Scientist: The target is a response regulator from Zetaproteobacteria, possibly just one domain of it: MEIKTLIIDDEDSVQSILAAFLNRYVTEKGMESNVESMSDPIQSLFELTTHGNQYQLILLDVRIPKLSGDEIYSSIEQVNPDILDRIMFVTGYPEDLHERFPDKTFNILQKPFRYNTFAEKLDALLKI

The starting minibinder is: SNLVEDGYAFRARMLAIISEEDREEFEREFADFMELLRPIMRERRKRELRALGLLGEDEDLPQ

Modelled complex:
Amino acid sequence: MEIKTLIIDDEDSVQSILAAFLNRYVTEKGMESNVESMSDPIQSLFELTTHGNQYQLILLDVRIPKLSGDEIYSSIEQVNPDILDRIMFVTGYPEDLHERFPDKTFNILQKPFRYNTFAEKLDALLKI
Amino acid sequence: SNLVEDGYAFRARMLAIISEEDREEFEREFADFMELLRPIMRERRKRELRALGLLGEDEDLPQ
């Protein structure tokens, strides 16, 4: 029915593209979205670790200023691991995660991306 | 960059906008959050020292 989503990226253009693609995706599925966007890494980590359970989908840039996605992942793994399955990493550098966590798999949307790739990744993550 | 300083800047911004009845819960949540930032800063310090040749690859910082 409604997909509450957090978008974390320091580029306004990427936030806008992700929100537009998500709106298209939910409309095609007969659903709705509720999108919150953040660019501040500290605010983002606080939200994820403290109030992250409210989000059904998290679109997270691996390289935002001051915190890498691997640092964010490790923090969530430590204190709020239940949301890890809801995170789609949006990155041009997927090797950052593989180097830090060679034995783990991630939901990754590699930049640059087209809508069809975005939708396929969401189908897999949301299991629909 | 210093994540602890950034954390306290975030606290100041939040205290400026949240209601008084919500401040106590926020302060508890913030205190737990700051404890999470310390390991991140410790790992960054180890990485920096290793890049300079001042800490072994498996060596830990003093407690």
């Amino acid at each position: 029915m409604e997909i509450k989503t957090l978008i974390i990226d320091d580029e306004d253009s990427v936030q806008s593209i992700l929100a537009a693609f998500l709106n298209r995706y939910v409309t095609e599925k007969g659903m709705e979205s509720n999108v919150e966007s953040m660019s501040d890494p500290i605010q983002s980590l606080f939200e994820l670790t403290t109030h992250g359970n409210q989000y059904q989908l998290i679109l997270l840039d691996v390289r935002i200023p001051k915190l890498s996605g691997d640092e964010i992942y490790s923090s969530i793994e430590q204190v709020n691991p239940d949301i890890l399955d809801r995170i789609m990493f949006v990155t041009g550098y997927p090797e950052d995660l593989h180097e830090r966590f060679p034995d783990k798999t991630f939901n990754i949307l590699q930049k640059p991306f087209r809508y069809n790739t975005f939708a396929e990744k969401l189908d897999a993550l949301l299991k629909i | 960059s210093n994540l602890v300083e950034d954390g306290y800047a975030f606290r100041a911004r939040m205290l400026a906008i949240i209601s008084e009845e919500d401040r106590e819960e926020f302060e508890r949540e913030f205190a737990d959050f700051m404890e999470l930032l310390r390991p991140i800063m410790r790992e960054r310090r180890k990485r920096e020292l290793r890049a300079l040749g001042l800490l072994g690859e498996d060596e830990d910082l003093p407690q």

All structures and binding effects here are computed predictions, not measurements.

Can you tell me whether the binder's E5A mutant binds more tightly or more loosely than the starting design, our first reference?

Colleague: Neither; it is predicted to bind about as well. Position 5, in the binder's first helix, has no lasting contact with the target as either glutamate or alanine, so the charged side chain seems dispensable. The reference stays.

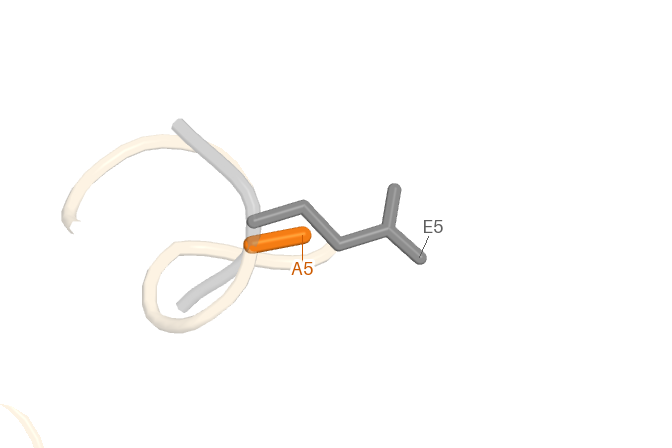
E5A, with the old side chain gray and the new one orange; target residues, blue in other close-ups, are too distant to appear. These views use one predicted model apiece and draw its polar contacts as dashes; the discussion ignores those that don't recur across predictions.

Scientist: Does L37R bring about stronger binding than the reference?

Colleague: No, predicted binding weakens greatly. L37, in the binder's second helix, grazes the target's I42 and L45. Arginine instead forms a salt bridge with target E71. Other contacts appear, but binder L3 leaves target L67, binder D6 leaves target I42, and binder R44 loses its hydrogen bond to the target's K66 backbone. A long, charged residue beside this nonpolar patch probably disturbs the fit, so L37 stays.

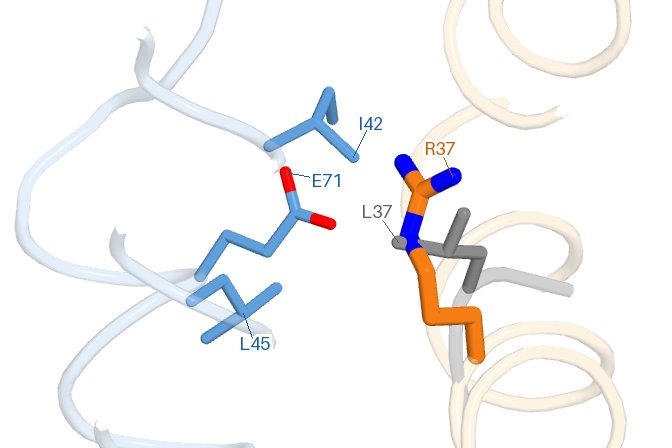
L37R beside target I42, L45 and E71.

Scientist: What consequence does L3Q have for binding?

Colleague: Modelled binding becomes much weaker. L3, in the binder's first helix, rests against target L67. Glutamine trades that for contact with target I42 and a hydrogen bond to the target's K66 backbone, while binder E29 loses its hydrogen bond to target H51. The new polar bond apparently cannot replace two leucines packed together. L3 is kept.

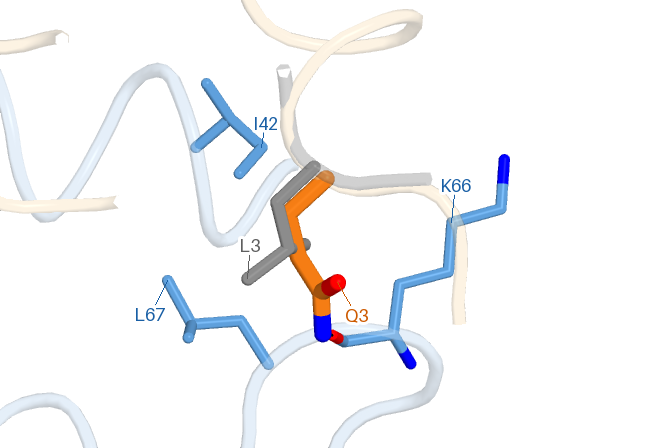
L3Q with target I42, K66 and L67.

Scientist: Evaluate the effect of I40R with R44W on affinity.

Colleague: Predicted affinity decreases, so neither is kept. On the binder's second helix, I40 lies against target L67 and E71. Arginine there pairs with E71 and hydrogen-bonds to target S74 and S75, but sits near the target's positive R100. Tryptophan at 44 contacts L67 and hydrogen-bonds to E71, giving up the old salt bridge to E71 and the bond to the target's K66 backbone. Binder L3, D6 and L36 also lose packing. Repulsion and a shifted fit may both contribute.

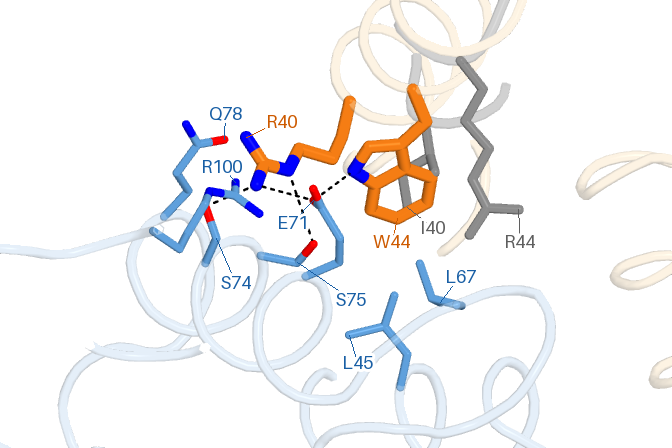
I40R and R44W near target L67, E71, S74, S75 and R100, with the old binder overlaid on the new pose.

Scientist: Quick check on D6N with E43R: gain, loss, or wash?

Colleague: A predicted loss, and both are dropped. Asparagine at binder position 6 still touches target I42 but, being neutral, loses aspartate's salt bridge to target K66. Binder position 43 has no regular partner before or after. The missing charge pair is the likelier cause, though the edits aren't separated.

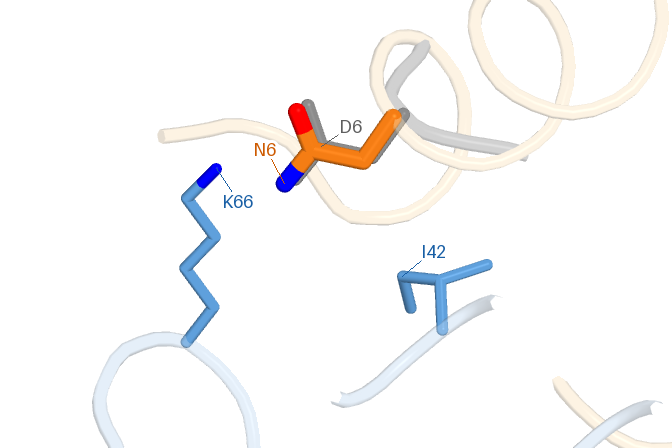
D6N beside target I42 and K66.

Scientist: Does the mutant with M14Q and F30M bind more tightly or more loosely?

Colleague: More tightly, by prediction, and it becomes the reference. Position 14, in the binder's first helix, makes no consistent target contact either way. In its second helix, F30 only brushes target F46, whereas methionine settles against it. A flexible chain may fit that ring better than a rigid one, but this pair alone cannot assign the credit.

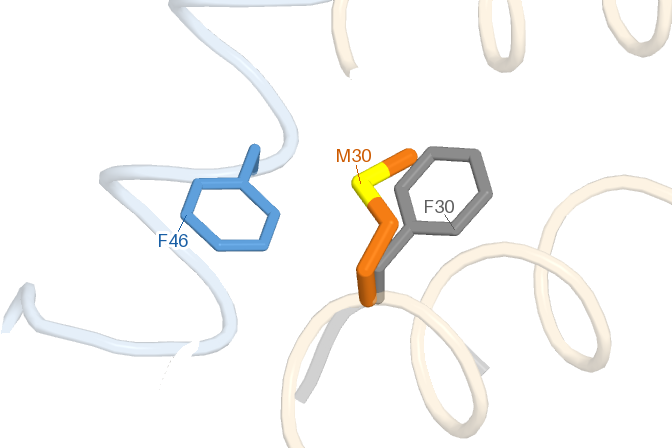
F30M next to target F46.

Scientist: Does P39R bring about stronger binding than that new reference?

Colleague: Yes, stronger binding is predicted, and P39R joins the reference. The proline has no stable target contact, and arginine just reaches target Q78. Binder L36 gains packing against target L45, while binder E29 loses it against target H51. Since proline lacks the backbone NH that helices use for hydrogen bonding, a more regular second helix may matter more than the faint new contact.

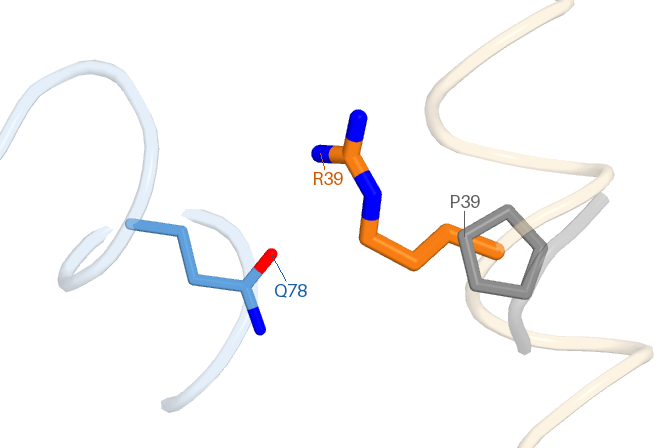
P39R next to target Q78.

Scientist: What does F10N do to binding?

Colleague: It becomes far weaker in the prediction. F10, in the binder's first helix, covers target I42, Q43 and F46. Asparagine only skims I42 and Q43, and binder L3 and E29 lose their packing against target L67 and F46, respectively. It is probably too small and polar for this largely hydrophobic patch. F10 stays.

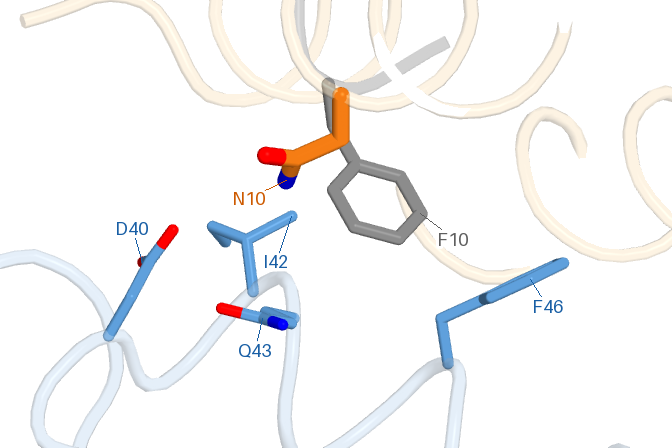
F10N among target D40, I42, Q43 and F46.

Scientist: How do you assess the effect of E29Y on affinity?

Colleague: Expected affinity falls sharply. E29, in the binder's second helix, lies along target F46 and T50. With tyrosine, the binder has no reliable placement, so there are no new contacts to interpret. The ring may be too bulky, but that is a guess. E29 remains.

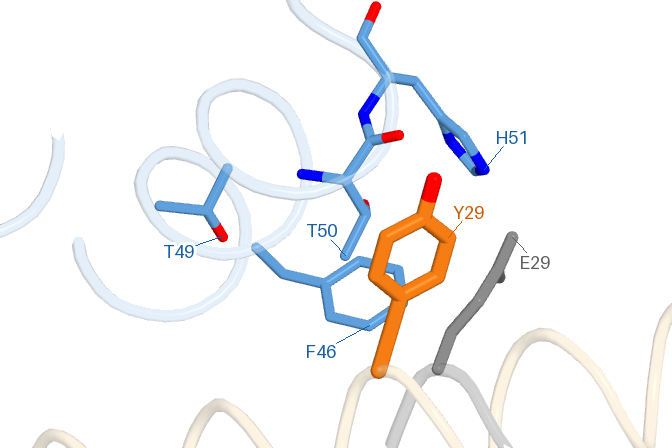
E29Y overlaid on the reference pose, with target F46, T49, T50 and H51.

Scientist: F10E with F26H: gain, loss, or wash?

Colleague: A large predicted loss, so neither carries forward. Glutamate at binder position 10 keeps contact with target Q43, loses target I42 and F46, and brings negative charge near target D40. On the binder's second helix, histidine loses F26's contact with target F46. Binder E29 also leaves that ring, although binder Q14 now meets it. Lost hydrophobic cover and charge repulsion are both plausible causes.

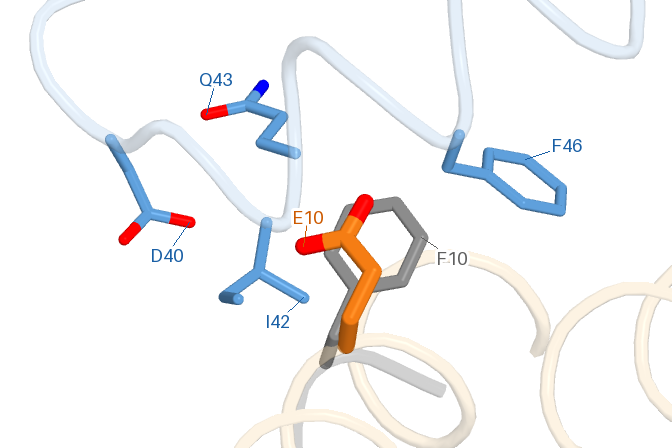
F10E among target D40, I42, Q43 and F46.

Scientist: Would L3M with F26L bind more tightly or more loosely?

Colleague: Far more loosely, the prediction says, and the reference stands. Methionine at binder position 3 still meets target L67, but leucine at 26 hardly reaches target F46, and binder D6 slips off target I42. The smaller residue at 26 is a reasonable suspect, though L3M may share the blame.

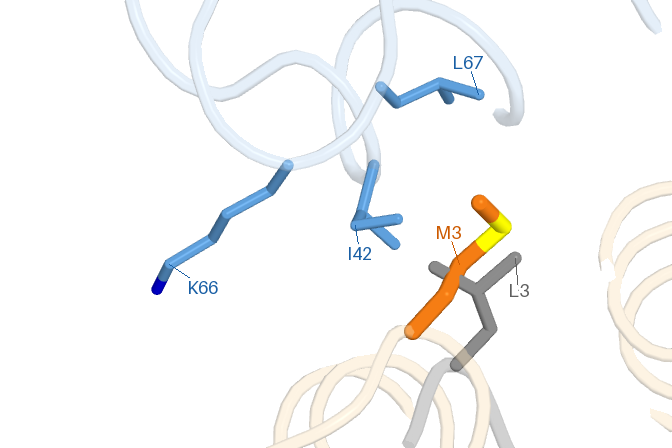
L3M with target I42, K66 and L67.

Scientist: Do E29F and F33W together strengthen binding?

Colleague: No, computed binding weakens greatly. In the reference, the binder's second helix sets F33 against target I42, L45 and F46, and E29 against target F46 and T50. The mutant cannot be positioned with confidence. Both edits add bulk, so crowding is possible, but an aromatic residue at 29 already fares badly alone, and tryptophan's share is unknown. Neither is kept.

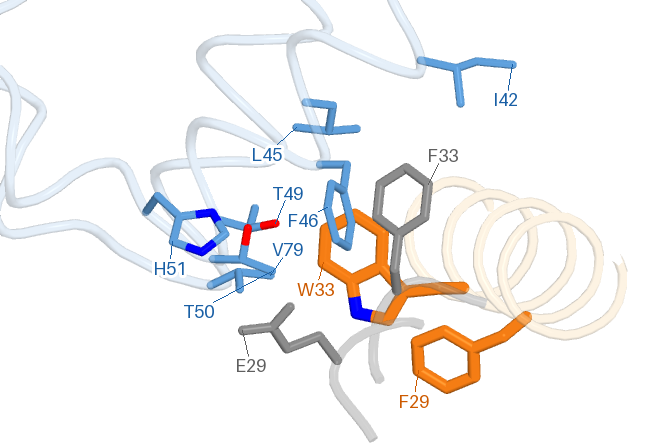
E29F and F33W with target I42, L45, F46 and T50.

Scientist: What follows for binding from F33Y with L37E?

Colleague: It is predicted to become much weaker, so both are discarded. Binder F33 sits on the hydrophobic patch, and binder L37 lightly touches target L45. The mutant's docking is too uncertain to give contacts. A hydroxyl and a carboxylate could each be costly to bury there, but their effects can't be told apart.

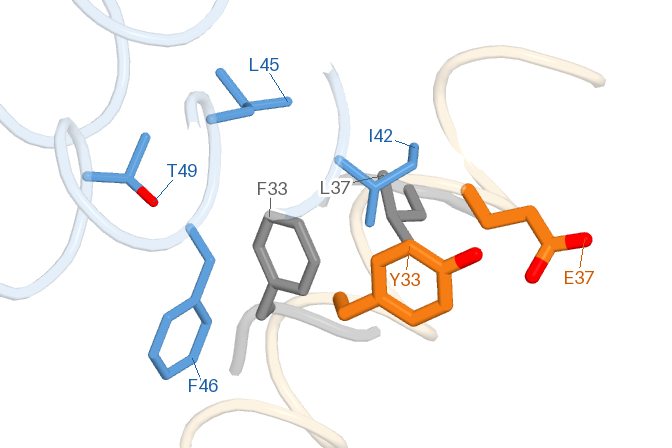
F33Y and L37E overlaid on the reference pose, with target I42, L45, F46 and T49.

Scientist: Evaluate what Q14M does to affinity.

Colleague: It has no discernible effect on predicted affinity. Neither residue at binder position 14 holds a target contact. This undoes half of the earlier M14Q and F30M pair, which points to F30M as the source of that gain. The reference keeps Q14.

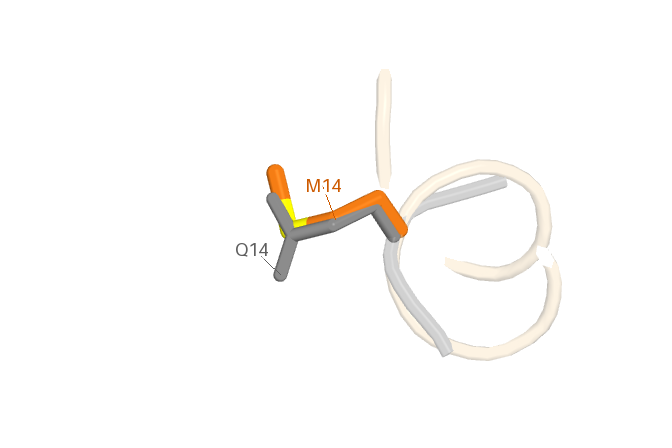
Q14M, with no target residue near enough to show.

Scientist: And F33K with R39L: gain, loss, or wash?

Colleague: A heavy predicted loss, and neither is adopted. Lysine replaces the binder ring that covers target I42, L45 and F46, while leucine replaces the arginine near target Q78. No dependable arrangement emerges. A charge on the hydrophobic patch seems the likelier problem, but neither edit is tested alone.

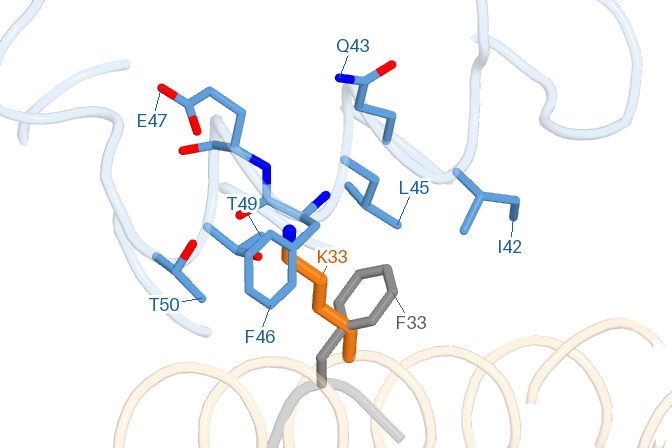
F33K overlaid on the reference pose, with target residues including I42, L45 and F46.

Scientist: Is binding tighter or looser with Y8E and R45E?

Colleague: Neither; it is expected to be about the same. Binder positions 8 and 45, one on each helix, have no persistent target partner before or after, which may explain why they accept negative charge. Binder L36 loses contact with target L45 at no evident cost. The reference is unchanged.

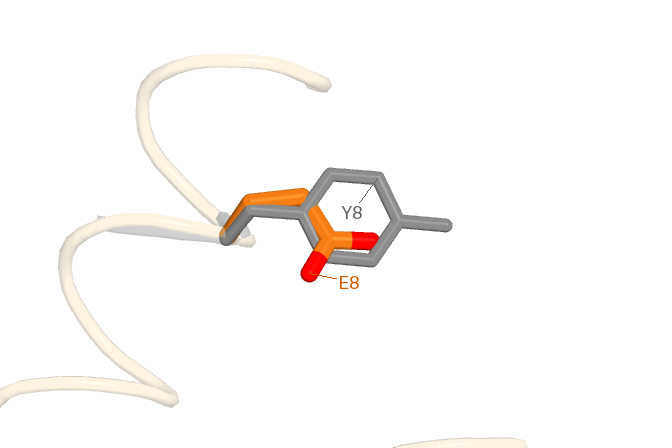
Y8E, with no target residue within drawing distance.

Scientist: Does M30W give stronger binding?

Colleague: No; modelled binding roughly matches the reference. Binder M30 only grazes target F46 in the current reference, and tryptophan does likewise. The extra bulk seems to be accommodated without adding useful packing. M30 stays.

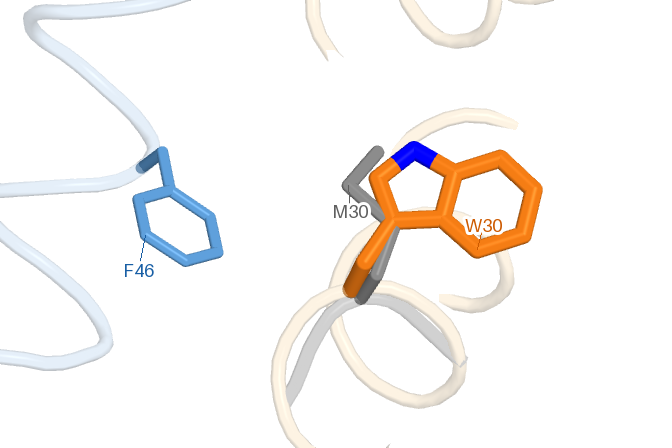
M30W next to target F46.

Scientist: What consequence does F10M have?

Colleague: Essentially none for predicted binding. Methionine covers target I42, Q43 and F46 as phenylalanine does, though binder L36 loses touch with target L45. Set beside the asparagine and glutamate mutants, this suggests that binder position 10 needs hydrophobic bulk but can do without a ring. F10 is retained.

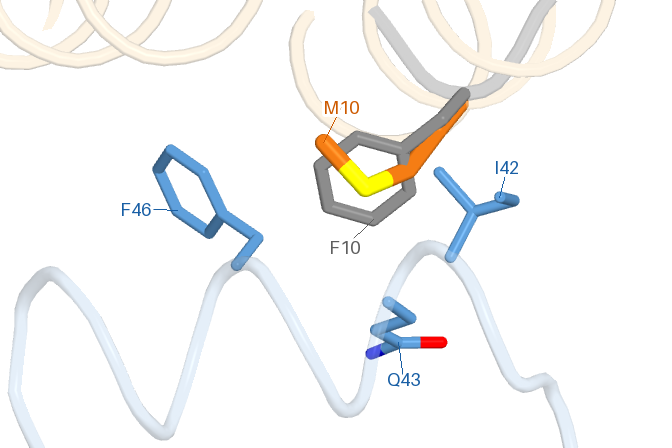
F10M with target I42, Q43 and F46.

Scientist: Assess the effect of Y8R with E25R on affinity.

Colleague: Computed affinity shows no clear change. Binder position 8 still has no regular contact, and position 25 goes from none to a glancing touch on target H51, apparently too little to matter. Neither edit is kept.

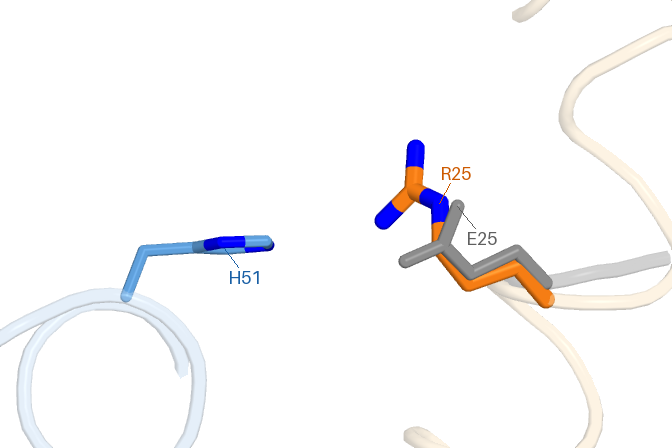
E25R next to target H51.

Scientist: Which design comes out best overall?

Colleague: The one carrying M14Q, F30M and P39R. It is predicted to bind far better than the start, with a confidently modelled interface: SNLVEDGYAFRARQLAIISEEDREEFEREMADFMELLRRIMRERRKRELRALGLLGEDEDLPQ

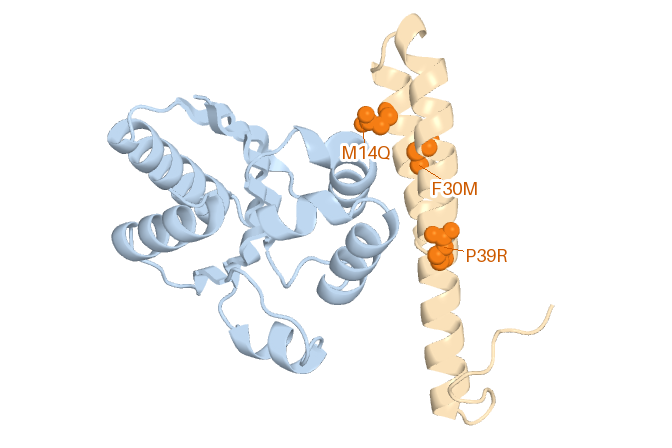
The final complex, with the target pale blue, the binder pale orange and side chains that differ from the start as orange spheres.

Scientist: So what does this target want from a binder?

Colleague: The predictions favor hydrophobic cover over the target's I42, L45 and F46. The binder supplies it with phenylalanine or methionine at 10, together with F26 and F33, although those two change only in paired edits. Binder L36 extends the cover to target V79, and binder L3 and I40 meet target L67. Beside this, the favored designs keep two salt bridges, binder D6 to target K66 and binder R44 to target E71.

On the binder's second helix, the predictions favor arginine over proline at 39 and probably methionine over phenylalanine at 30, where tryptophan does about as well as methionine. They argue against glutamine at 3, small polar or acidic residues at 10, aromatic rings at 29, and charge at 37 or, less certainly, 33. They also discourage trading established packing for a new salt bridge or hydrogen bond.